# Reading a minibinder interface on Homer protein homolog 1

This site on Homer protein homolog 1 mixes aromatic and other nonpolar side chains on strands with polar groups on neighboring loops. A binder must cover the greasy surface while replacing the hydrogen bonds that polar atoms lose when water is displaced.

Target sequence: MTKDCAKMGEQPIFTTKAHVFHIDPKTKRSWVPASSQAVNVSFFFDSTRNLYRIISVEGSKAVINSTITPNMTFTKTSQKFGQWSDIRANTVYGLGFASEPELNKLFDLSFKRDFKQK

Starting binder, a helical miniprotein of 91 residues: MKKMTKAEFIDLFLEAAMFFIDMLNNGADEEEFRRRFSKIFNEKFSRIAIKFFRKARKELKNSKGKDKSEIVMENFETYQEKFQEEYEKEQ

In silico complex, binder last:
Amino acid sequence: MTKDCAKMGEQPIFTTKAHVFHIDPKTKRSWVPASSQAVNVSFFFDSTRNLYRIISVEGSKAVINSTITPNMTFTKTSQKFGQWSDIRANTVYGLGFASEPELNKLFDLSFKRDFKQK
Amino acid sequence: MKKMTKAEFIDLFLEAAMFFIDMLNNGADEEEFRRRFSKIFNEKFSRIAIKFFRKARKELKNSKGKDKSEIVMENFETYQEKFQEEYEKEQ
């Protein structure tokens, strides 16, 4: 997993630190931690496939592997927590940030869709 | 007495979870955890979190090189269940 970003040869557009959560597939009401600490979460343009991705890896495990499409919405549920649904991954990703400015920066640079997705 | 909405509970739980994980990873002792957690969260949720923090720290002390991440994750499910039970009792 850690080599997948290097194999693509792309630099991330933006990297931040956040705690990663997934929605519990059984209840669809509860968050389950996907990372054991704050981890790097990176926003990329994949030039081979002409699409945007958010990727996060902890050790050898991809805790986020999400292709970002124009119809996806990042929802801020609090000052420090935001989420989006990924139907292809069959999950909802949640990010908990240390501060509101860090959450806002992710939203502005990825889901605002000014990045060549107009 | 004002009831906590579901949205407020989810936010409280997520902040509590991040705080719990960070305090364990940074090696905080129980007294530091109690002091900081109780200033942020109400007494009922604080008592739940302190109980599991104490258990997790005891496991870290007694481990033979076991990863802190594993201890945090092993305790997290029970911690989450108790938080959920307390929320539901107040509804």

All structures and effects described here are computed, not measured. Each round alters the best binder so far, called the parent sequence, and is compared with it.

## Round 1

What does E88Q, in binder helix 4, do?

Prediction: The substitution is predicted to be harmless, with no gain. Neither Glu88 nor Gln88 keeps steady contact with the target, so the lost charge probably matters little. The parent sequence stays.

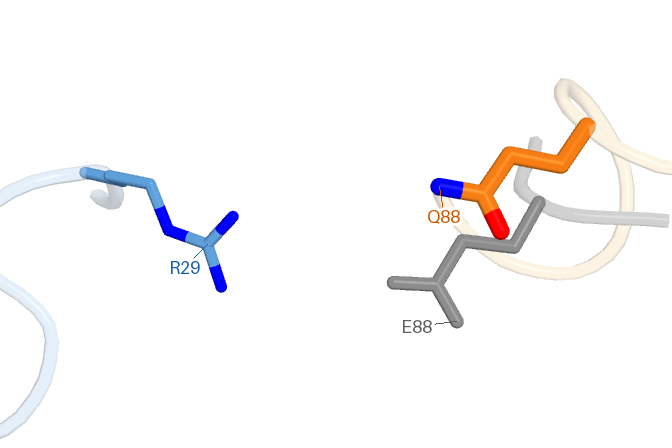
E88Q near target Arg29, with the old side chain gray, the new one orange and the target blue. Here and below, any dashes link polar atoms that lie close in one sampled model; a bond that most other predictions lack is treated as absent in the text.

## Round 2

How does the binder fare with M73G and Q80L, both in helix 4?

Prediction: It is less likely to bind, by the model. In the parent sequence, Met73 rests against target Pro33 and Ser36, and Gln80 hydrogen-bonds to the backbone of target Trp31. The variant cannot be placed reliably. Glycine removes packing surface and leucine's side chain cannot hydrogen-bond, so either could be responsible. Both are dropped.

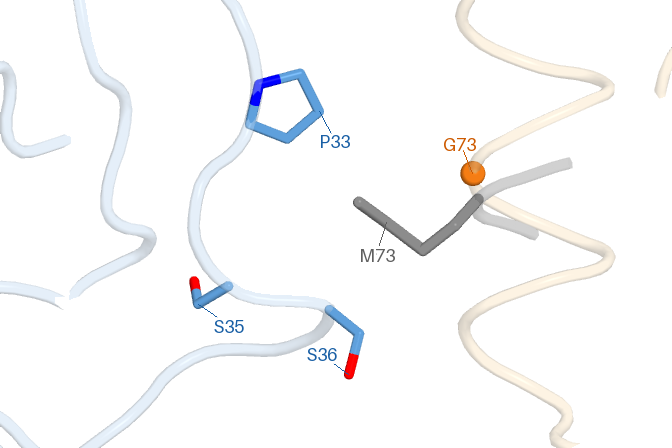
M73G, laid onto the earlier design's pose, with target Pro33, Ser35 and Ser36.

## Round 3

What follows from I10N and E15F in helix 1?

Prediction: The pair is computed to be unfavorable and is discarded. Binder Ile10 only grazes target Trp31, as Glu15 does target Lys80, yet the variant's position on the target is uncertain. Such light contacts do not explain the loss or single out either substitution.

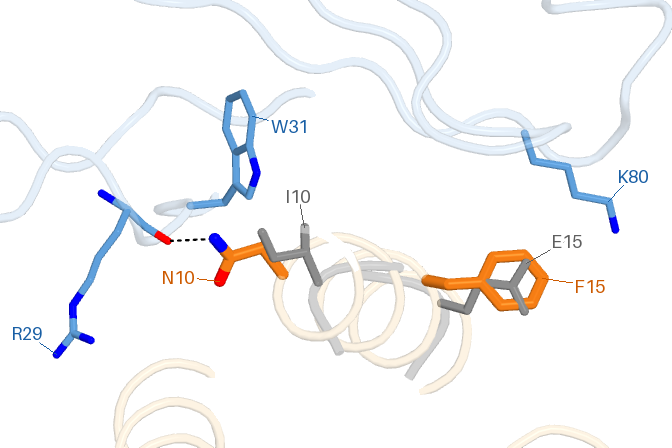
I10N and E15F with target Arg29, Trp31 and Lys80.

## Round 4

What is the effect of reversing a helix 4 charge with E77R?

Prediction: E77R is predicted to be helpful and joins the parent sequence. Neither side chain holds a steady target contact at this stage, so the contacts leave the gain unexplained.

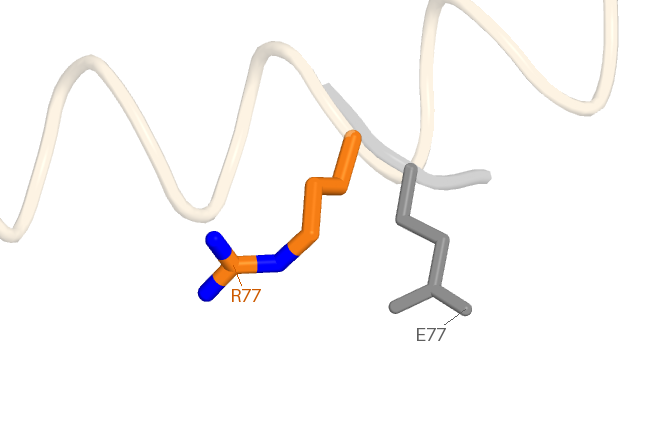
E77R, with no target residue close enough to be drawn.

## Round 5

How do I21S in helix 1 and V72I in helix 4 perform together?

Prediction: This variant is more likely to bind, by the model, and both substitutions carry forward. Binder Ile21 lies against target His19, whereas Ser21 only brushes His19, Ser36 and Gln37. Meanwhile, the longer Ile72 settles against target Ser36, which Val72 hardly reaches. A closer fit at this loop may contribute, but neither substitution is tested alone.

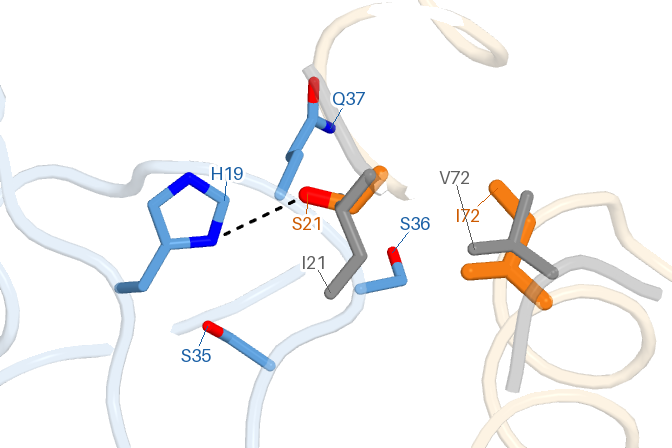
I21S and V72I with target His19, Ser35, Ser36 and Gln37.

## Round 6

What happens with L14S in helix 1?

Prediction: L14S is computed to be strongly unfavorable and is rejected. Binder Leu14 nestles among target Phe21, Trp31 and Phe81, while with serine no dependable binding arrangement emerges. A small hydroxyl-bearing side chain probably leaves this aromatic cluster without the hydrocarbon surface it needs.

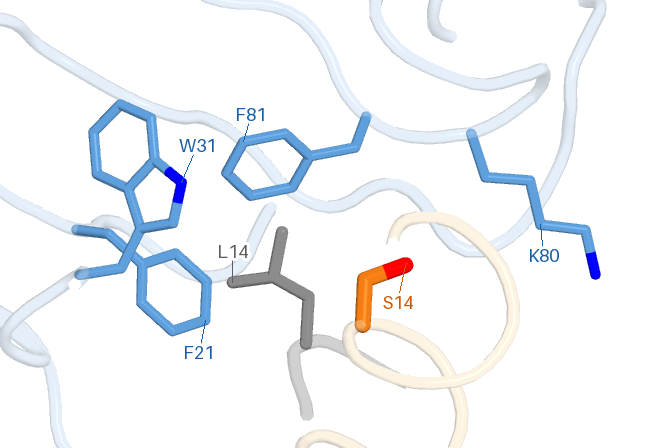
L14S with target Phe21, Trp31, Lys80 and Phe81.

## Round 7

How does Q80N, a shorter amide in helix 4, compare?

Prediction: It is predicted to be harmless, though no better, and the parent sequence stays. Binder Gln80 hydrogen-bonds to the backbone of target Trp31, whereas Asn80 merely skims Trp31 and Pro33. That bond alone therefore seems to contribute little.

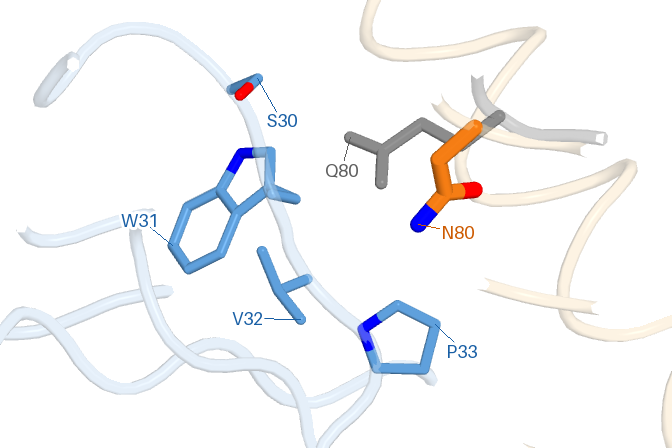
Q80N with target Ser30, Trp31, Val32 and Pro33.

## Round 8

What does Q80R do at the same position?

Prediction: The binder is much more likely to bind, by the model, and becomes the parent sequence. Arg80 keeps glutamine's hydrogen bond to the target Trp31 backbone. It adds a salt bridge with target Asp24, a hydrogen bond to Ser30 and packing against Val32. Arginine's reach and charged, hydrogen-donating tip plausibly engage partners that both amides miss. Elsewhere, binder Phe13 replaces Met73 against target Pro33.

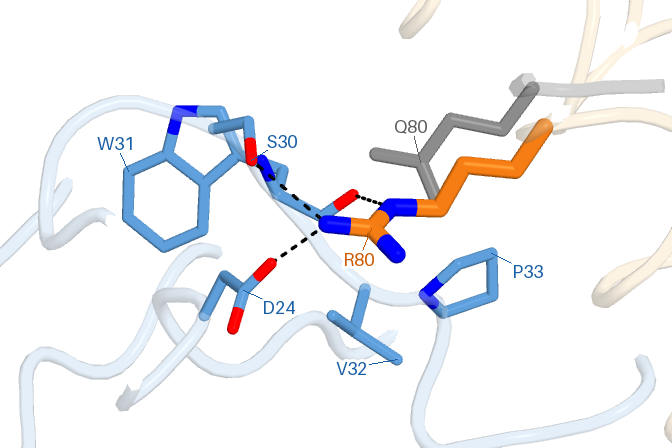
Q80R with target Asp24, Ser30, Trp31, Val32 and Pro33.

## Round 9

What comes of F76V in helix 4?

Prediction: The substitution is computed to be favorable and is kept. Val76 sits against target Pro33, as Phe76 does before it. Binder Met73 regains its contact with that proline, while Phe13 loses its own. The smaller side chain may let helix 4 seat more comfortably around the ring.

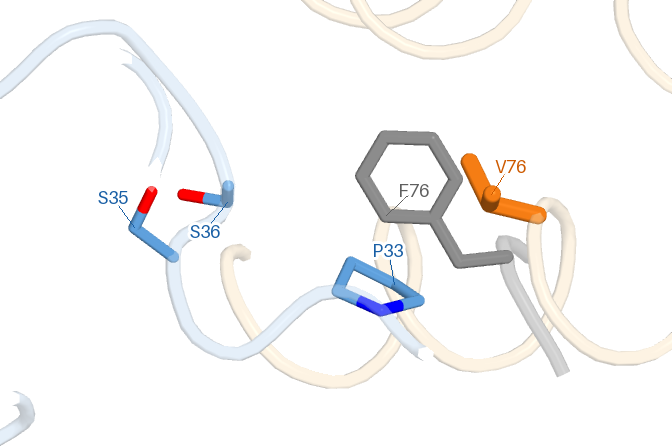
F76V with target Pro33, Ser35 and Ser36.

## Round 10

What is the result of A17S in helix 1?

Prediction: A17S is predicted to be very harmful and is not kept. Both side chains lie against target Phe21. Binder Arg80 even recovers its hydrogen bond to the target Trp31 backbone, which the parent sequence now lacks. The contacts alone do not explain the drop, but burying a hydroxyl against an aromatic ring may cost hydration without supplying a good partner.

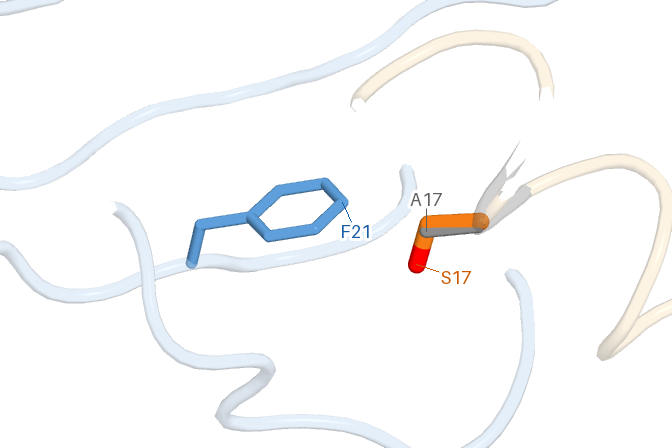
A17S with target Phe21.

## Round 11

How does L14I in helix 1 fare?

Prediction: The model finds this binder about as likely to bind, so Leu14 stays. Ile14 meets the same target residues, Phe21, Trp31 and Phe81. Set beside the serine result, this suggests that nonpolar bulk matters more here than exact branching.

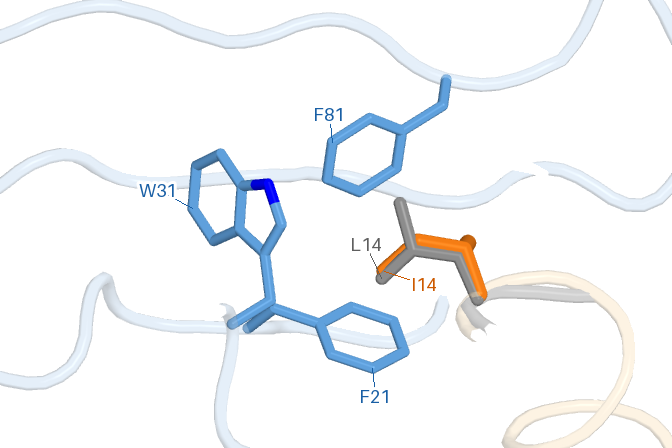
L14I with target Phe21, Trp31 and Phe81.

## Round 12

What do M18K and N25H do together in helix 1?

Prediction: They are computed to be highly unfavorable, and both are dropped. Binder Met18 covers target His19, Phe21 and Gly96. Asn25 hydrogen-bonds to the target Ser36 backbone and leans on Gln37. The variant has no trustworthy placement. Lysine may bring charge onto a largely nonpolar patch, and histidine may fit the loop poorly, but their effects cannot be separated.

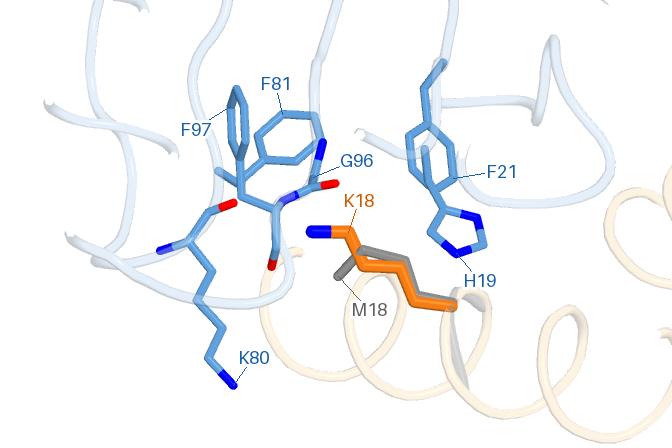
M18K, laid onto the earlier design's pose, with target His19, Phe21, Lys80, Phe81, Gly96 and Phe97.

## Round 13

What is the effect of I72H in helix 4?

Prediction: The variant is far less likely to bind, by the model, so Ile72 remains. Like isoleucine, His72 presses against target Ser36, and it adds a hydrogen bond to that residue's backbone. The contacts do not account for the loss. Perhaps a flat, polar ring is harder to bury here than an aliphatic side chain.

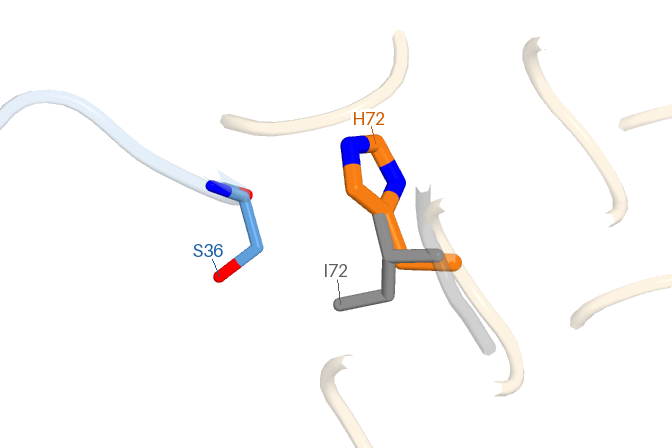
I72H with target Ser36.

## Round 14

How does the binder respond to I10Q in helix 1?

Prediction: I10Q is predicted to be harmless but brings no advantage, and it is not adopted. Binder Ile10 has only a glancing contact with target Trp31, while Gln10 hydrogen-bonds to the target Arg29 backbone. At the edge of the interface, such a bond may merely replace one with water.

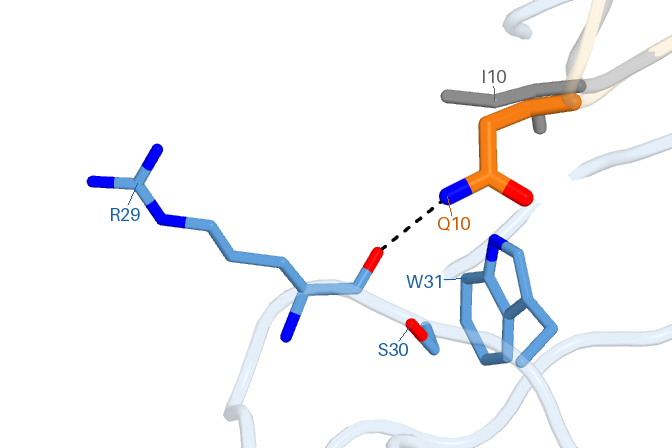
I10Q with target Arg29, Ser30 and Trp31.

## Round 15

What happens when S69P and R80Q are combined in helix 4?

Prediction: The combination is predicted to be harmful and is rejected. Binder Ser69 hydrogen-bonds to target Ser36, but Pro69 only brushes Ser36 and Glu58. Arg80 by now packs against and hydrogen-bonds to target Ser30, whereas Gln80 just grazes Trp31 and Pro33. Losing arginine plausibly matters, given round 8, although proline may also contribute.

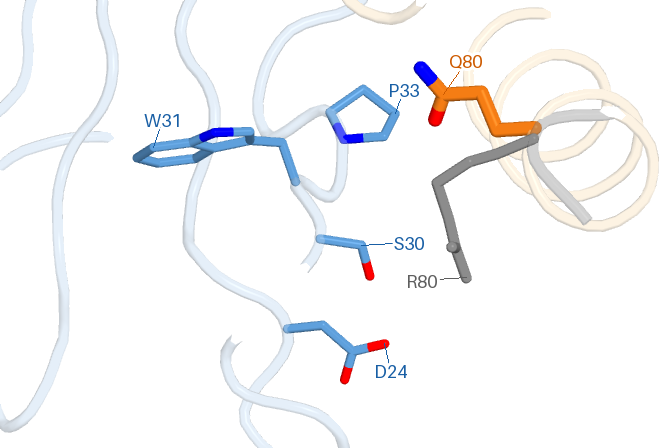
R80Q with target Asp24, Ser30, Trp31 and Pro33.

## Round 16

How does L14I in helix 1 fare alongside K44P in helix 3?

Prediction: The pair is computed to be neutral, and the parent sequence stays. Binder Ile14 again preserves leucine's contacts with target Phe21, Trp31 and Phe81. Neither Lys44 nor Pro44 steadily touches the target, which fits the lack of change.

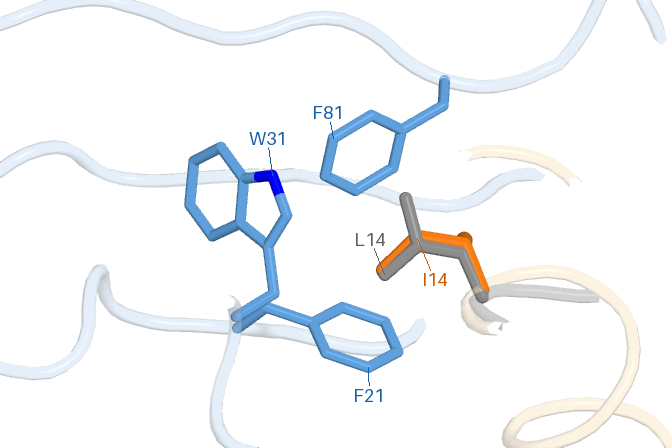
L14I with target Phe21, Trp31 and Phe81.

## What this target wants from a binder

The best design comes from round 9 and carries I21S, V72I, F76V, E77R and Q80R. It is far more likely to bind than the starting design, by the model, and its interface is predicted with confidence.

Final sequence: MKKMTKAEFIDLFLEAAMFFSDMLNNGADEEEFRRRFSKIFNEKFSRIAIKFFRKARKELKNSKGKDKSEIIMENVRTYREKFQEEYEKEQ

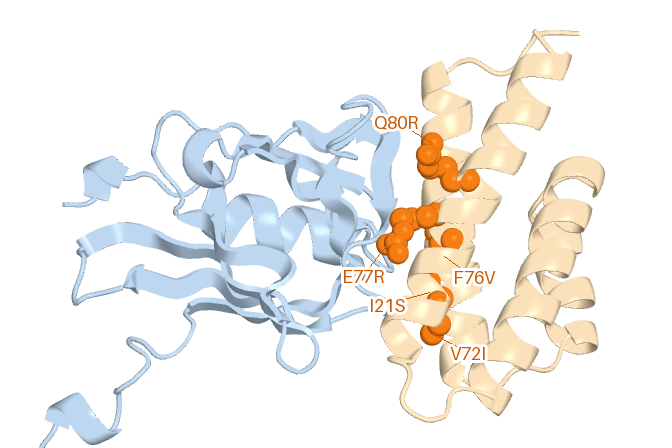
The final complex, with the target pale blue, the binder pale orange and side chains that differ from the start as orange spheres.

On binder helix 1, the predictions favor nonpolar cover for the target's aromatic cluster. That means leucine or isoleucine at position 14 and alanine at 17, with Phe13 against target Trp31 and Met18 across target His19, Phe21 and Gly96. Binder Asp22 and Asn25 border this patch with hydrogen bonds to target His19 and the Ser36 backbone, respectively.

On helix 4, they favor aliphatic packing along the target stretch from Pro33 to Ser36, supplied by Ile72, Met73 and a compact Val76, while binder Ser69 hydrogen-bonds to target Ser36. Arginine is preferred at 77, which ends up against target Val32 and Pro33, and especially at 80. The final Arg80 engages target Ser30, although its earlier salt bridge does not persist.

The predictions argue most clearly against serine at binder positions 14 and 17 and histidine at 72. Evidence against substitutions at 18, 25, 69 and 73 is weaker because it comes only from pairs. An extra hydrogen bond is not enough by itself to improve predicted binding, as Gln10 and His72 show.